Student: The target is the bacterial pyruvate formate-lyase 1-activating enzyme.

Target sequence: MDEAKCLEISIYGYQPSSFCDYPHKSASVFFTAGCNMNCSYCHNVNIMNSGRVLTYEEVYSCIRHAVTNKLSDAIVVSGGEPTLQGDKLKHFLRFIKEACNKSVKLDTNGTNYGLLKEILEEKLVDFVAMDVKGRFDDYEKFCYNSNPDHLYKTVDLILKSGVKHEFRCTVGHEFDKKDFHFINSYFPDIKLQQYRSAS

Starting binder: DDDDDDDDLEELIQNLKQFVQQEQEEYEQEIASIIKKKLKKLADDDDDDVKEELAEELKETAKEQMRKMRKFFKRILKILEELL

This is the structural model for those sequences.
């Protein structure tokens, strides 16, 4: 396995232990750089503002810690939007899956249907959490350059893939009455987004 | 009928407030359960100095995460009240 390729992913933060990021398990959390969301909804802003992108050596150190951490049974990849990393995300996930037996979860806003399809086909994750901010036909108020068709395809992909998953909602000021009706109608089992270090 | 839309929204928001409170309780119970399991596993470790260090780290991490989680749910409930 080429260790150098897994270090090319842009990481701006690492949380050694979390009890809120993987259902029923403690987890080590990586926060990838870059996001295509409207800034008013970023609940990870303190982490993104408090640090620089990690060096290759720092990323390697965090990976070694995550695989050997006795306080953590899982690894979560989150941040801004991890799928903006493209193939670098796949290399990172593949290395993690090969380096340990811990469960792996990917957090995503669901806008990159194609990459998520590849990740699920290669079985690079054990759990997917998808953020749903509101109705898909007016999604540009939450997410730059969103495509409603891709969002629906991503939901369908997750549901049909058999991967463990959850859909999550963060309620913000852009959230209106039609968003409530959409969420309640199409995502009856939706989870509120877990607390992240905002300050 | 415009009055029907307002009544439906009020009902949805009240139901969502109940859901938020229930979610908070479930998250608190889940965190407590994970911590309890980890503390049990640490008690079986032979190295007493490692046990104490890891147990203290676990307790401090849990305390911080519980505080942040309560702030998050309070913020969500406030946003829901503003929609009414």
């Amino acid at each position: 396995m080429d260790e150098a390729k897994c270090l090319e992913i842009s990481i701006y933060g690492y949380q050694p232990s979390s009890f809120c990021d993987y259902p029923h398990k403690s987890a080590s959390v990586f926060f990838t750089a870059g996001c295509n969301m409207n800034c008013s909804y970023c609940h990870n802003v303190n982490i993104m503002n408090s640090g620089r992108v990690l060096t290759y050596e720092e990323v390697y150190s965090c990976i070694r810690h995550a695989v050997t951490n006795k306080l953590s049974d899982a690894i979560v990849v989150s941040g801004g939007e991890p799928t903006l990393q493209g193939d670098k995300l796949k290399h990172f996930l593949r290395f993690i899956k090969e380096a340990c037996n811990k469960s792996v979860k990917l957090d995503t806003n669901g806008t990159n249907y194609g990459l998520l399809k590849e990740i699920l086909e290669e079985k690079l994750v054990d759990f997917v959490a998808m953020d749903v901010k509101g109705r898909f036909d007016d999604y540009e108020k939450f997410c730059y350059n969103s495509n409603p068709d891709h969002l629906y395809k991503t939901v369908d992909l997750i549901l049909k893939s058999g991967v463990k998953h959850e859909f999550r909602c963060t309620v913000g000021h852009e959230f209106d009455k039609k968003d409530f009706h959409f969420i309640n109608s199409y995502f009856p089992d939706i989870k509120l987004q877990q607390y992240r270090s905002a300050s | 009928d415009d009055d029907d839309d307002d009544d439906d929204l009020e009902e949805l928001i009240q139901n969502l407030k109940q859901f938020v409170q229930q979610e908070q309780e479930e998250y608190e119970q889940e965190i407590a359960s994970i911590i309890k399991k980890k503390l049990k596993k640490l008690a079986d470790d032979d190295d007493d100095d490692v046990k104490e260090e890891l147990a203290e780290e676990l307790k401090e991490t849990a305390k911080e995460q519980m505080r942040k989680m309560r702030k998050f749910f309070k913020r969500i409930l406030k946003i829901l009240e503003e929609l009414l």

Tutor: The structures and binding outcomes here are all computational estimates, and none has been measured.

Student: What consequence does E23->Q in the binder have for predicted binding?

Tutor: Predicted binding becomes stronger. E23, in the first helix, only rests against target L192. Q23 keeps that contact, touches target K191 and hydrogen-bonds to the backbone of target I190 and L192. An amide can both donate and accept hydrogen bonds, which probably suits this exposed backbone. We keep Q23.

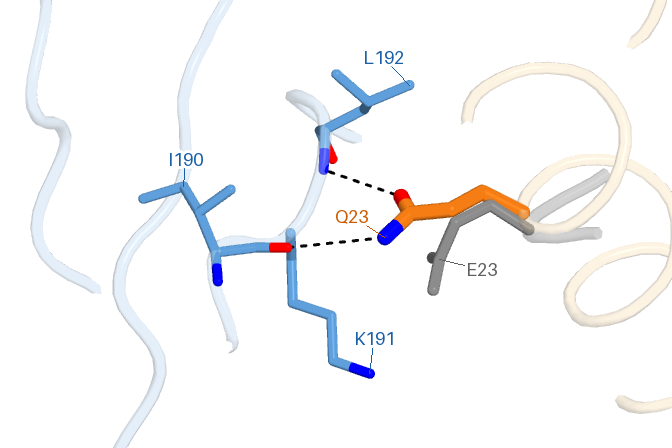
E23->Q beside target I190, K191 and L192, with the old side chain gray, the new one orange and target residues blue. Each close-up shows one of several predicted models, with close polar atoms joined by dashes; a bond that most other predictions lack is treated as absent in the text.

Student: Would you expect the next step, E30->D/I31->T, to loosen the binder's hold?

Tutor: Yes, the predicted hold loosens. D30 preserves the hydrogen bonds to target H24, and T31 still meets target F19, so the contacts offer no clear explanation. Threonine may cover an aromatic ring less well than isoleucine, but either replacement could be responsible. We keep neither.

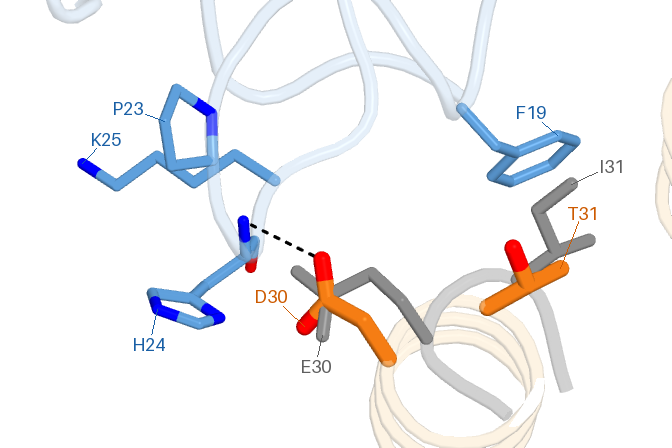
E30->D/I31->T with target F19, P23, H24 and K25.

Student: Does I31->T/A62->R cost us anything in predicted binding?

Tutor: Yes, a great deal, and the pair is dropped. I31 and A62 meet target F19 from opposite helices, and the variant cannot be placed reliably on the target. A long, charged arginine may crowd the ring, though its effect isn't separated from the threonine's.

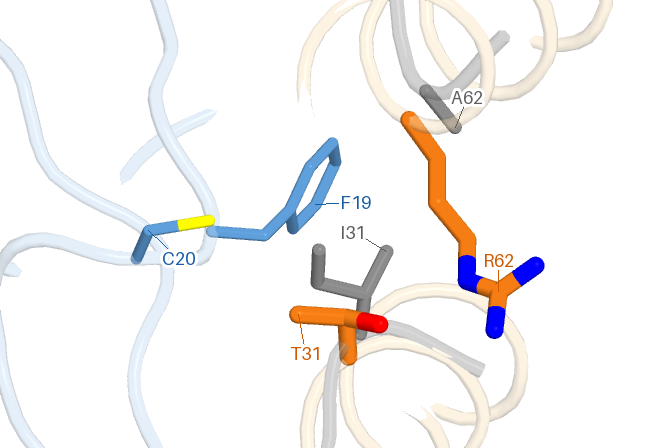
I31->T/A62->R with target F19 and C20.

Student: Hypothetically, would E30->I/L54->F make the binder worse or better?

Tutor: Worse, by the prediction. I30 still touches target H24, but its hydrocarbon side chain cannot hydrogen-bond. In the second helix, L54 lies against target L71, whereas the bulkier F54 finds no lasting partner. Either loss could matter, and we retain the old residues.

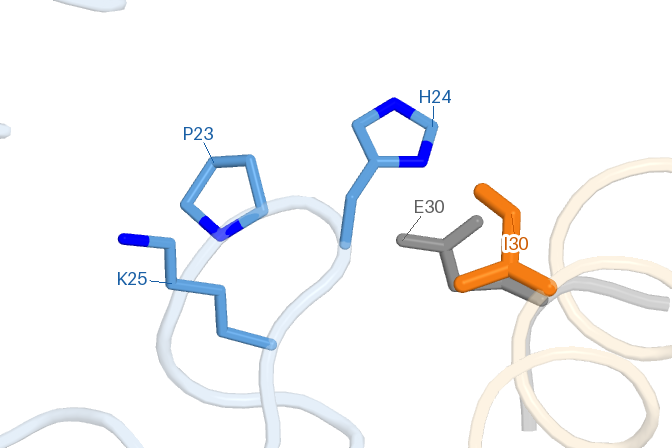
E30->I with target P23, H24 and K25.

Student: Is the interaction likely to be reinforced by L12->I/V50->E?

Tutor: Yes, it is predicted to be reinforced. I12 sits against target F180 as leucine does, and neither residue at binder position 50 makes a stable contact. Elsewhere, binder Y27 gains a hydrogen bond to the backbone of target Y195, and binder D48 a salt bridge to target K70, while Q23 loses its bond to target I190. The benefit may therefore be indirect. Both replacements join Q23.

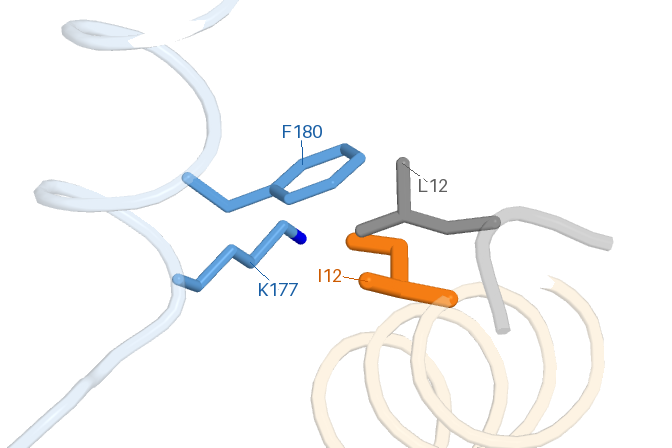
L12->I with target K177 and F180.

Student: Is the D8->Y variant predicted to bind more tightly or more loosely than the best design so far?

Tutor: More loosely. D8, near the binder's N-terminus, has no regular partner, and Y8 only grazes target H181. The binder shifts, separating I12 from target F180 and breaking Y27's bond to target Y195. The new ring seems to offer too little in return, so D8 stays.

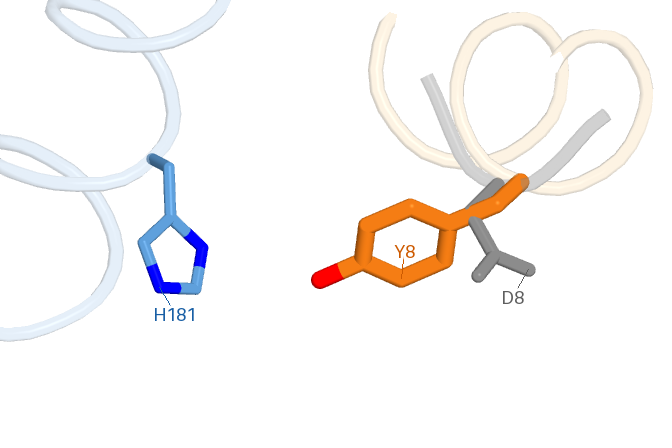
D8->Y near target H181, with the old binder laid onto the new pose.

Student: What does Q23->G do to predicted binding?

Tutor: It leaves it about the same. In the best design so far, Q23 only brushes target L192, and glycine has no stable contact there. Target K70 also swaps its salt bridge from binder D48 to E50. The glutamine apparently contributes little in this pose, but with no gain from removing it, it stays.

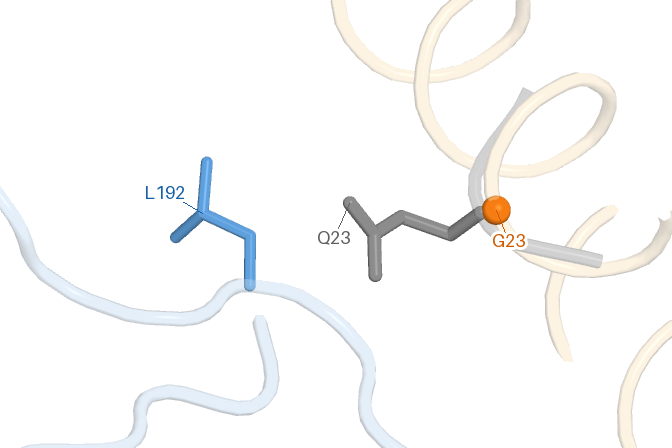
Q23->G near target L192.

Student: Would you expect Y27->F/I76->L to loosen the hold?

Tutor: Yes, it is predicted to loosen. Y27 lies along target Q194 and Y195, hydrogen-bonding to the former and to the latter's backbone. F27 has no hydroxyl and meets target C20 instead. Binder position 76 also moves from target Q193 to L192. The lost bonds are a plausible cause, though not an isolated one. We discard both replacements.

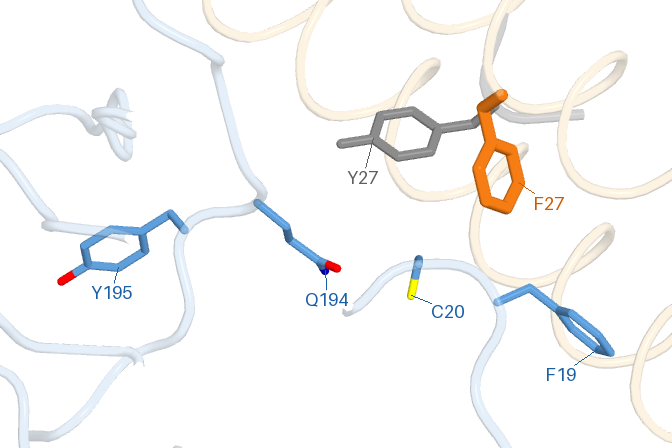
Y27->F with target F19, C20, Q194 and Y195.

Student: Is there a predicted cost to I34->R/K68->Y?

Tutor: Yes, a large one, so neither is kept. I34 nestles against target F19, H24 and K25, while K68 scarcely reaches target Y195. No trustworthy arrangement emerges for the variant. Arginine might be too long for that site and be repelled by target K25, but the tyrosine could also be at fault.

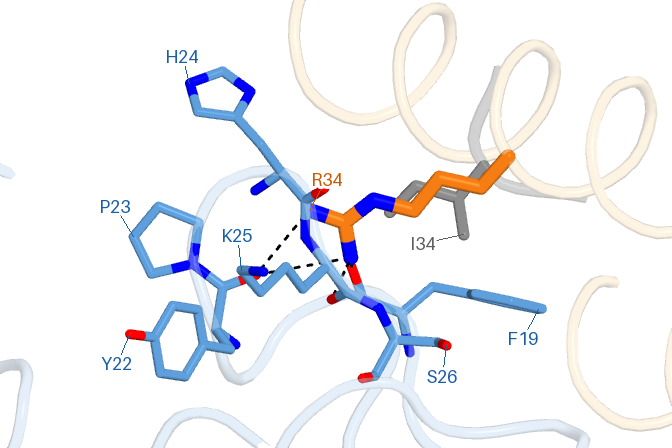
I34->R with target F19, Y22, P23, H24, K25 and S26.

Student: Hypothetically, would L16->P make binding worse or better?

Tutor: Worse, in the model. L16 supplies a nonpolar surface to target V171 and L192. Proline loses those contacts and the binder shifts, taking I12 off target F180. Since proline lacks a backbone NH, it may also distort the first helix. L16 stays.

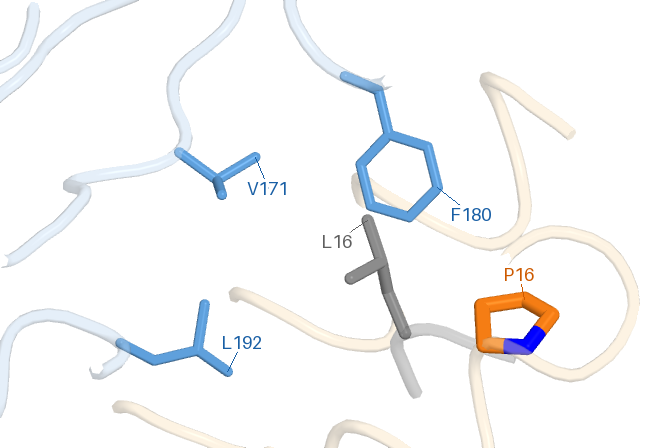
L16->P with target V171, F180 and L192.

Student: Is I34->T/F73->Y likely to reinforce the interaction?

Tutor: No, it is predicted to stay much as it is. T34 keeps contact with target K25 but gives up F19 and H24. Y73 stays against target Y195 and adds hydrogen bonds to the backbone of target Q193 and Y195, which phenylalanine's ring cannot make. A loss and a gain may be cancelling. Neither is carried forward.

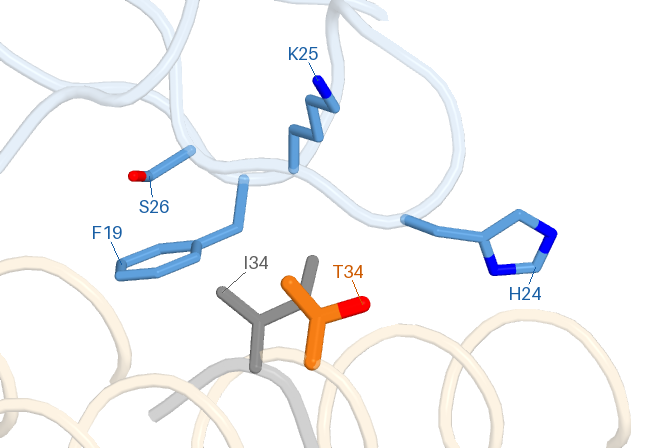
I34->T with target F19, H24, K25 and S26.

Student: Does Y27->F/I35->V give a tighter or looser predicted complex than the best design so far?

Tutor: A looser one. V35 still meets target F19, as I35 does. F27 loses the hydrogen bonds to target Q194 and Y195 and only skims L192, and the binder repositions. Both variants with F27 fare worse, suggesting the hydroxyl helps here, although each carries another replacement. We keep Y27 and I35.

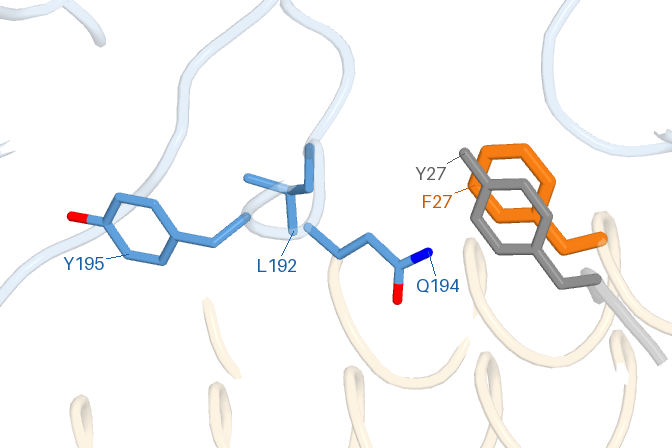
Y27->F with target L192, Q194 and Y195.

Student: What consequence does V20->A/F72->A have?

Tutor: Binding is predicted to strengthen. V20 touches target Q193, whereas A20 just grazes L192. F72 spans target Q194, Y195 and S199, and A72 reaches only Q194. Binder I12 gains target H181 and N184, although Y27 loses its bond to the backbone of target Y195. Less bulk may let the helices settle differently against the target. Both alanines are carried forward.

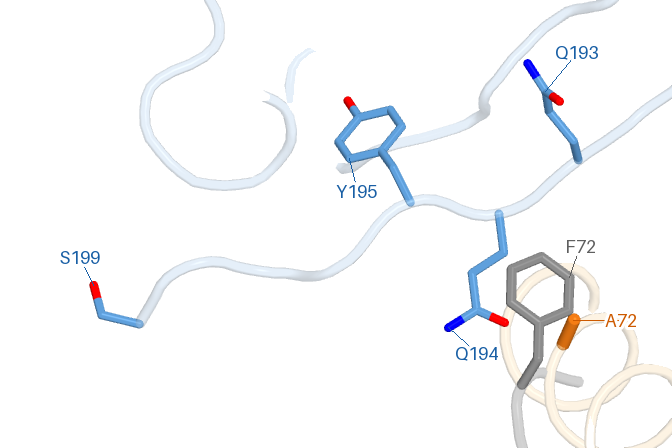
F72->A with target Q193, Q194, Y195 and S199.

Student: Would you expect L9->F/Q65->V to loosen the hold?

Tutor: Yes, the computed hold is looser. F9 keeps leucine's contacts with target K177 and F180, though nearby I12 loses target F180. Q65 hydrogen-bonds to the backbone of target S17 and F19, while the nonpolar V65 can only lean on F19. That loop probably favors a polar partner, but F9 may contribute too. Neither is kept.

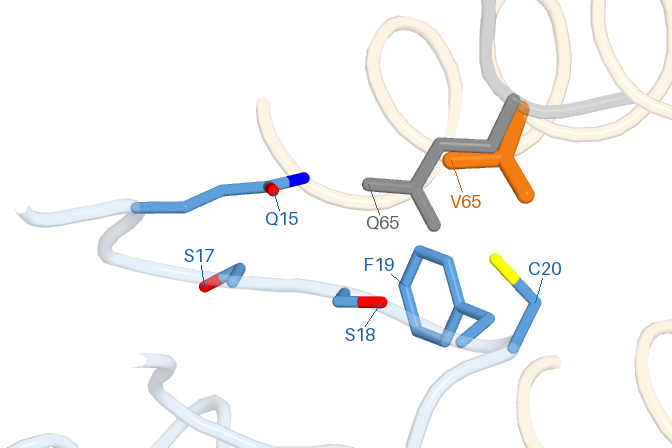
Q65->V with target Q15, S17, S18, F19 and C20.

Student: Does E30->A/L58->G cost us anything?

Tutor: No, it gains predicted binding, and we keep both. A30 gives up the hydrogen bonds to target H24, and G58 retains only a trace of leucine's contact with target F19 and L71. Elsewhere, binder I31 reaches target C20, K38 hydrogen-bonds to the backbone of target K70, and Q65 trades its bond to target S17 for one to S18. Smaller residues may let these neighbors fit better, though neither replacement can be credited alone. The bonds to target H24 appear dispensable in this setting.

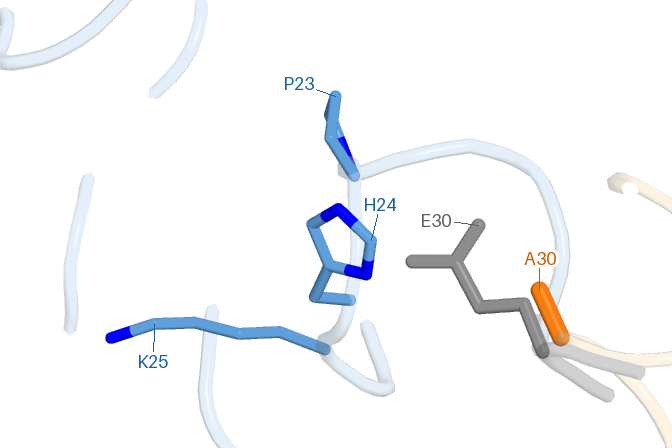
E30->A with target P23, H24 and K25.

Student: Which design is best overall?

Tutor: The one carrying L12->I/V20->A/E23->Q/E30->A/V50->E/L58->G/F72->A. It is predicted to bind far better than the starting design, with a confidently modelled interface.

Final binder: DDDDDDDDLEEIIQNLKQFAQQQQEEYEQAIASIIKKKLKKLADDDDDDEKEELAEEGKETAKEQMRKMRKAFKRILKILEELL

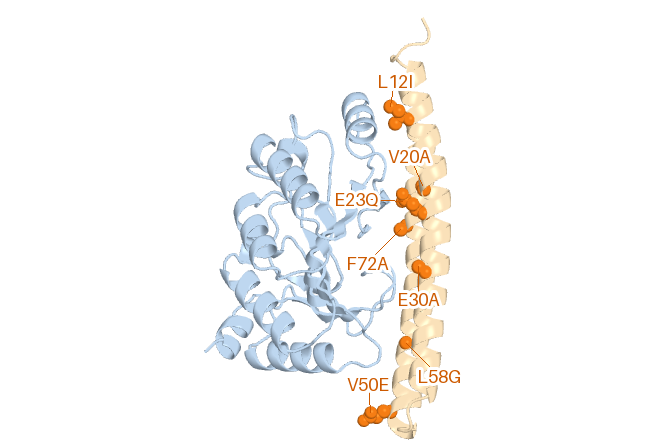
The whole final complex, with the target pale blue, the binder pale orange and side chains that differ from the start as orange spheres.

Student: What does this target want from a binder?

Tutor: The predictions favor nonpolar cover for two target phenylalanines. Binder I31, I34, I35 and A62, together with T61, surround target F19. Binder L9, I12, I13, L16, L80 and L83 gather around target F180. Nearby surfaces suit aliphatic residues too, with binder L54 against target L71 and I76 along target L192 to Q194.

Around these patches, they favor polar partners: Q65 for the target's S18 and F19 backbone, Q23 for the target's L192 backbone, K38 for target D73, and D45 for target K70. Tyrosine also looks preferable to phenylalanine at binder position 27.

Small residues at binder positions 20, 30, 58 and 72 are favored in the pairs tried, so more bulk need not mean better predicted binding. The predictions argue against proline at 16 and tyrosine at 8 and, less certainly because other replacements accompany them, against threonine at 31 and arginine at 34 or 62, beside target F19.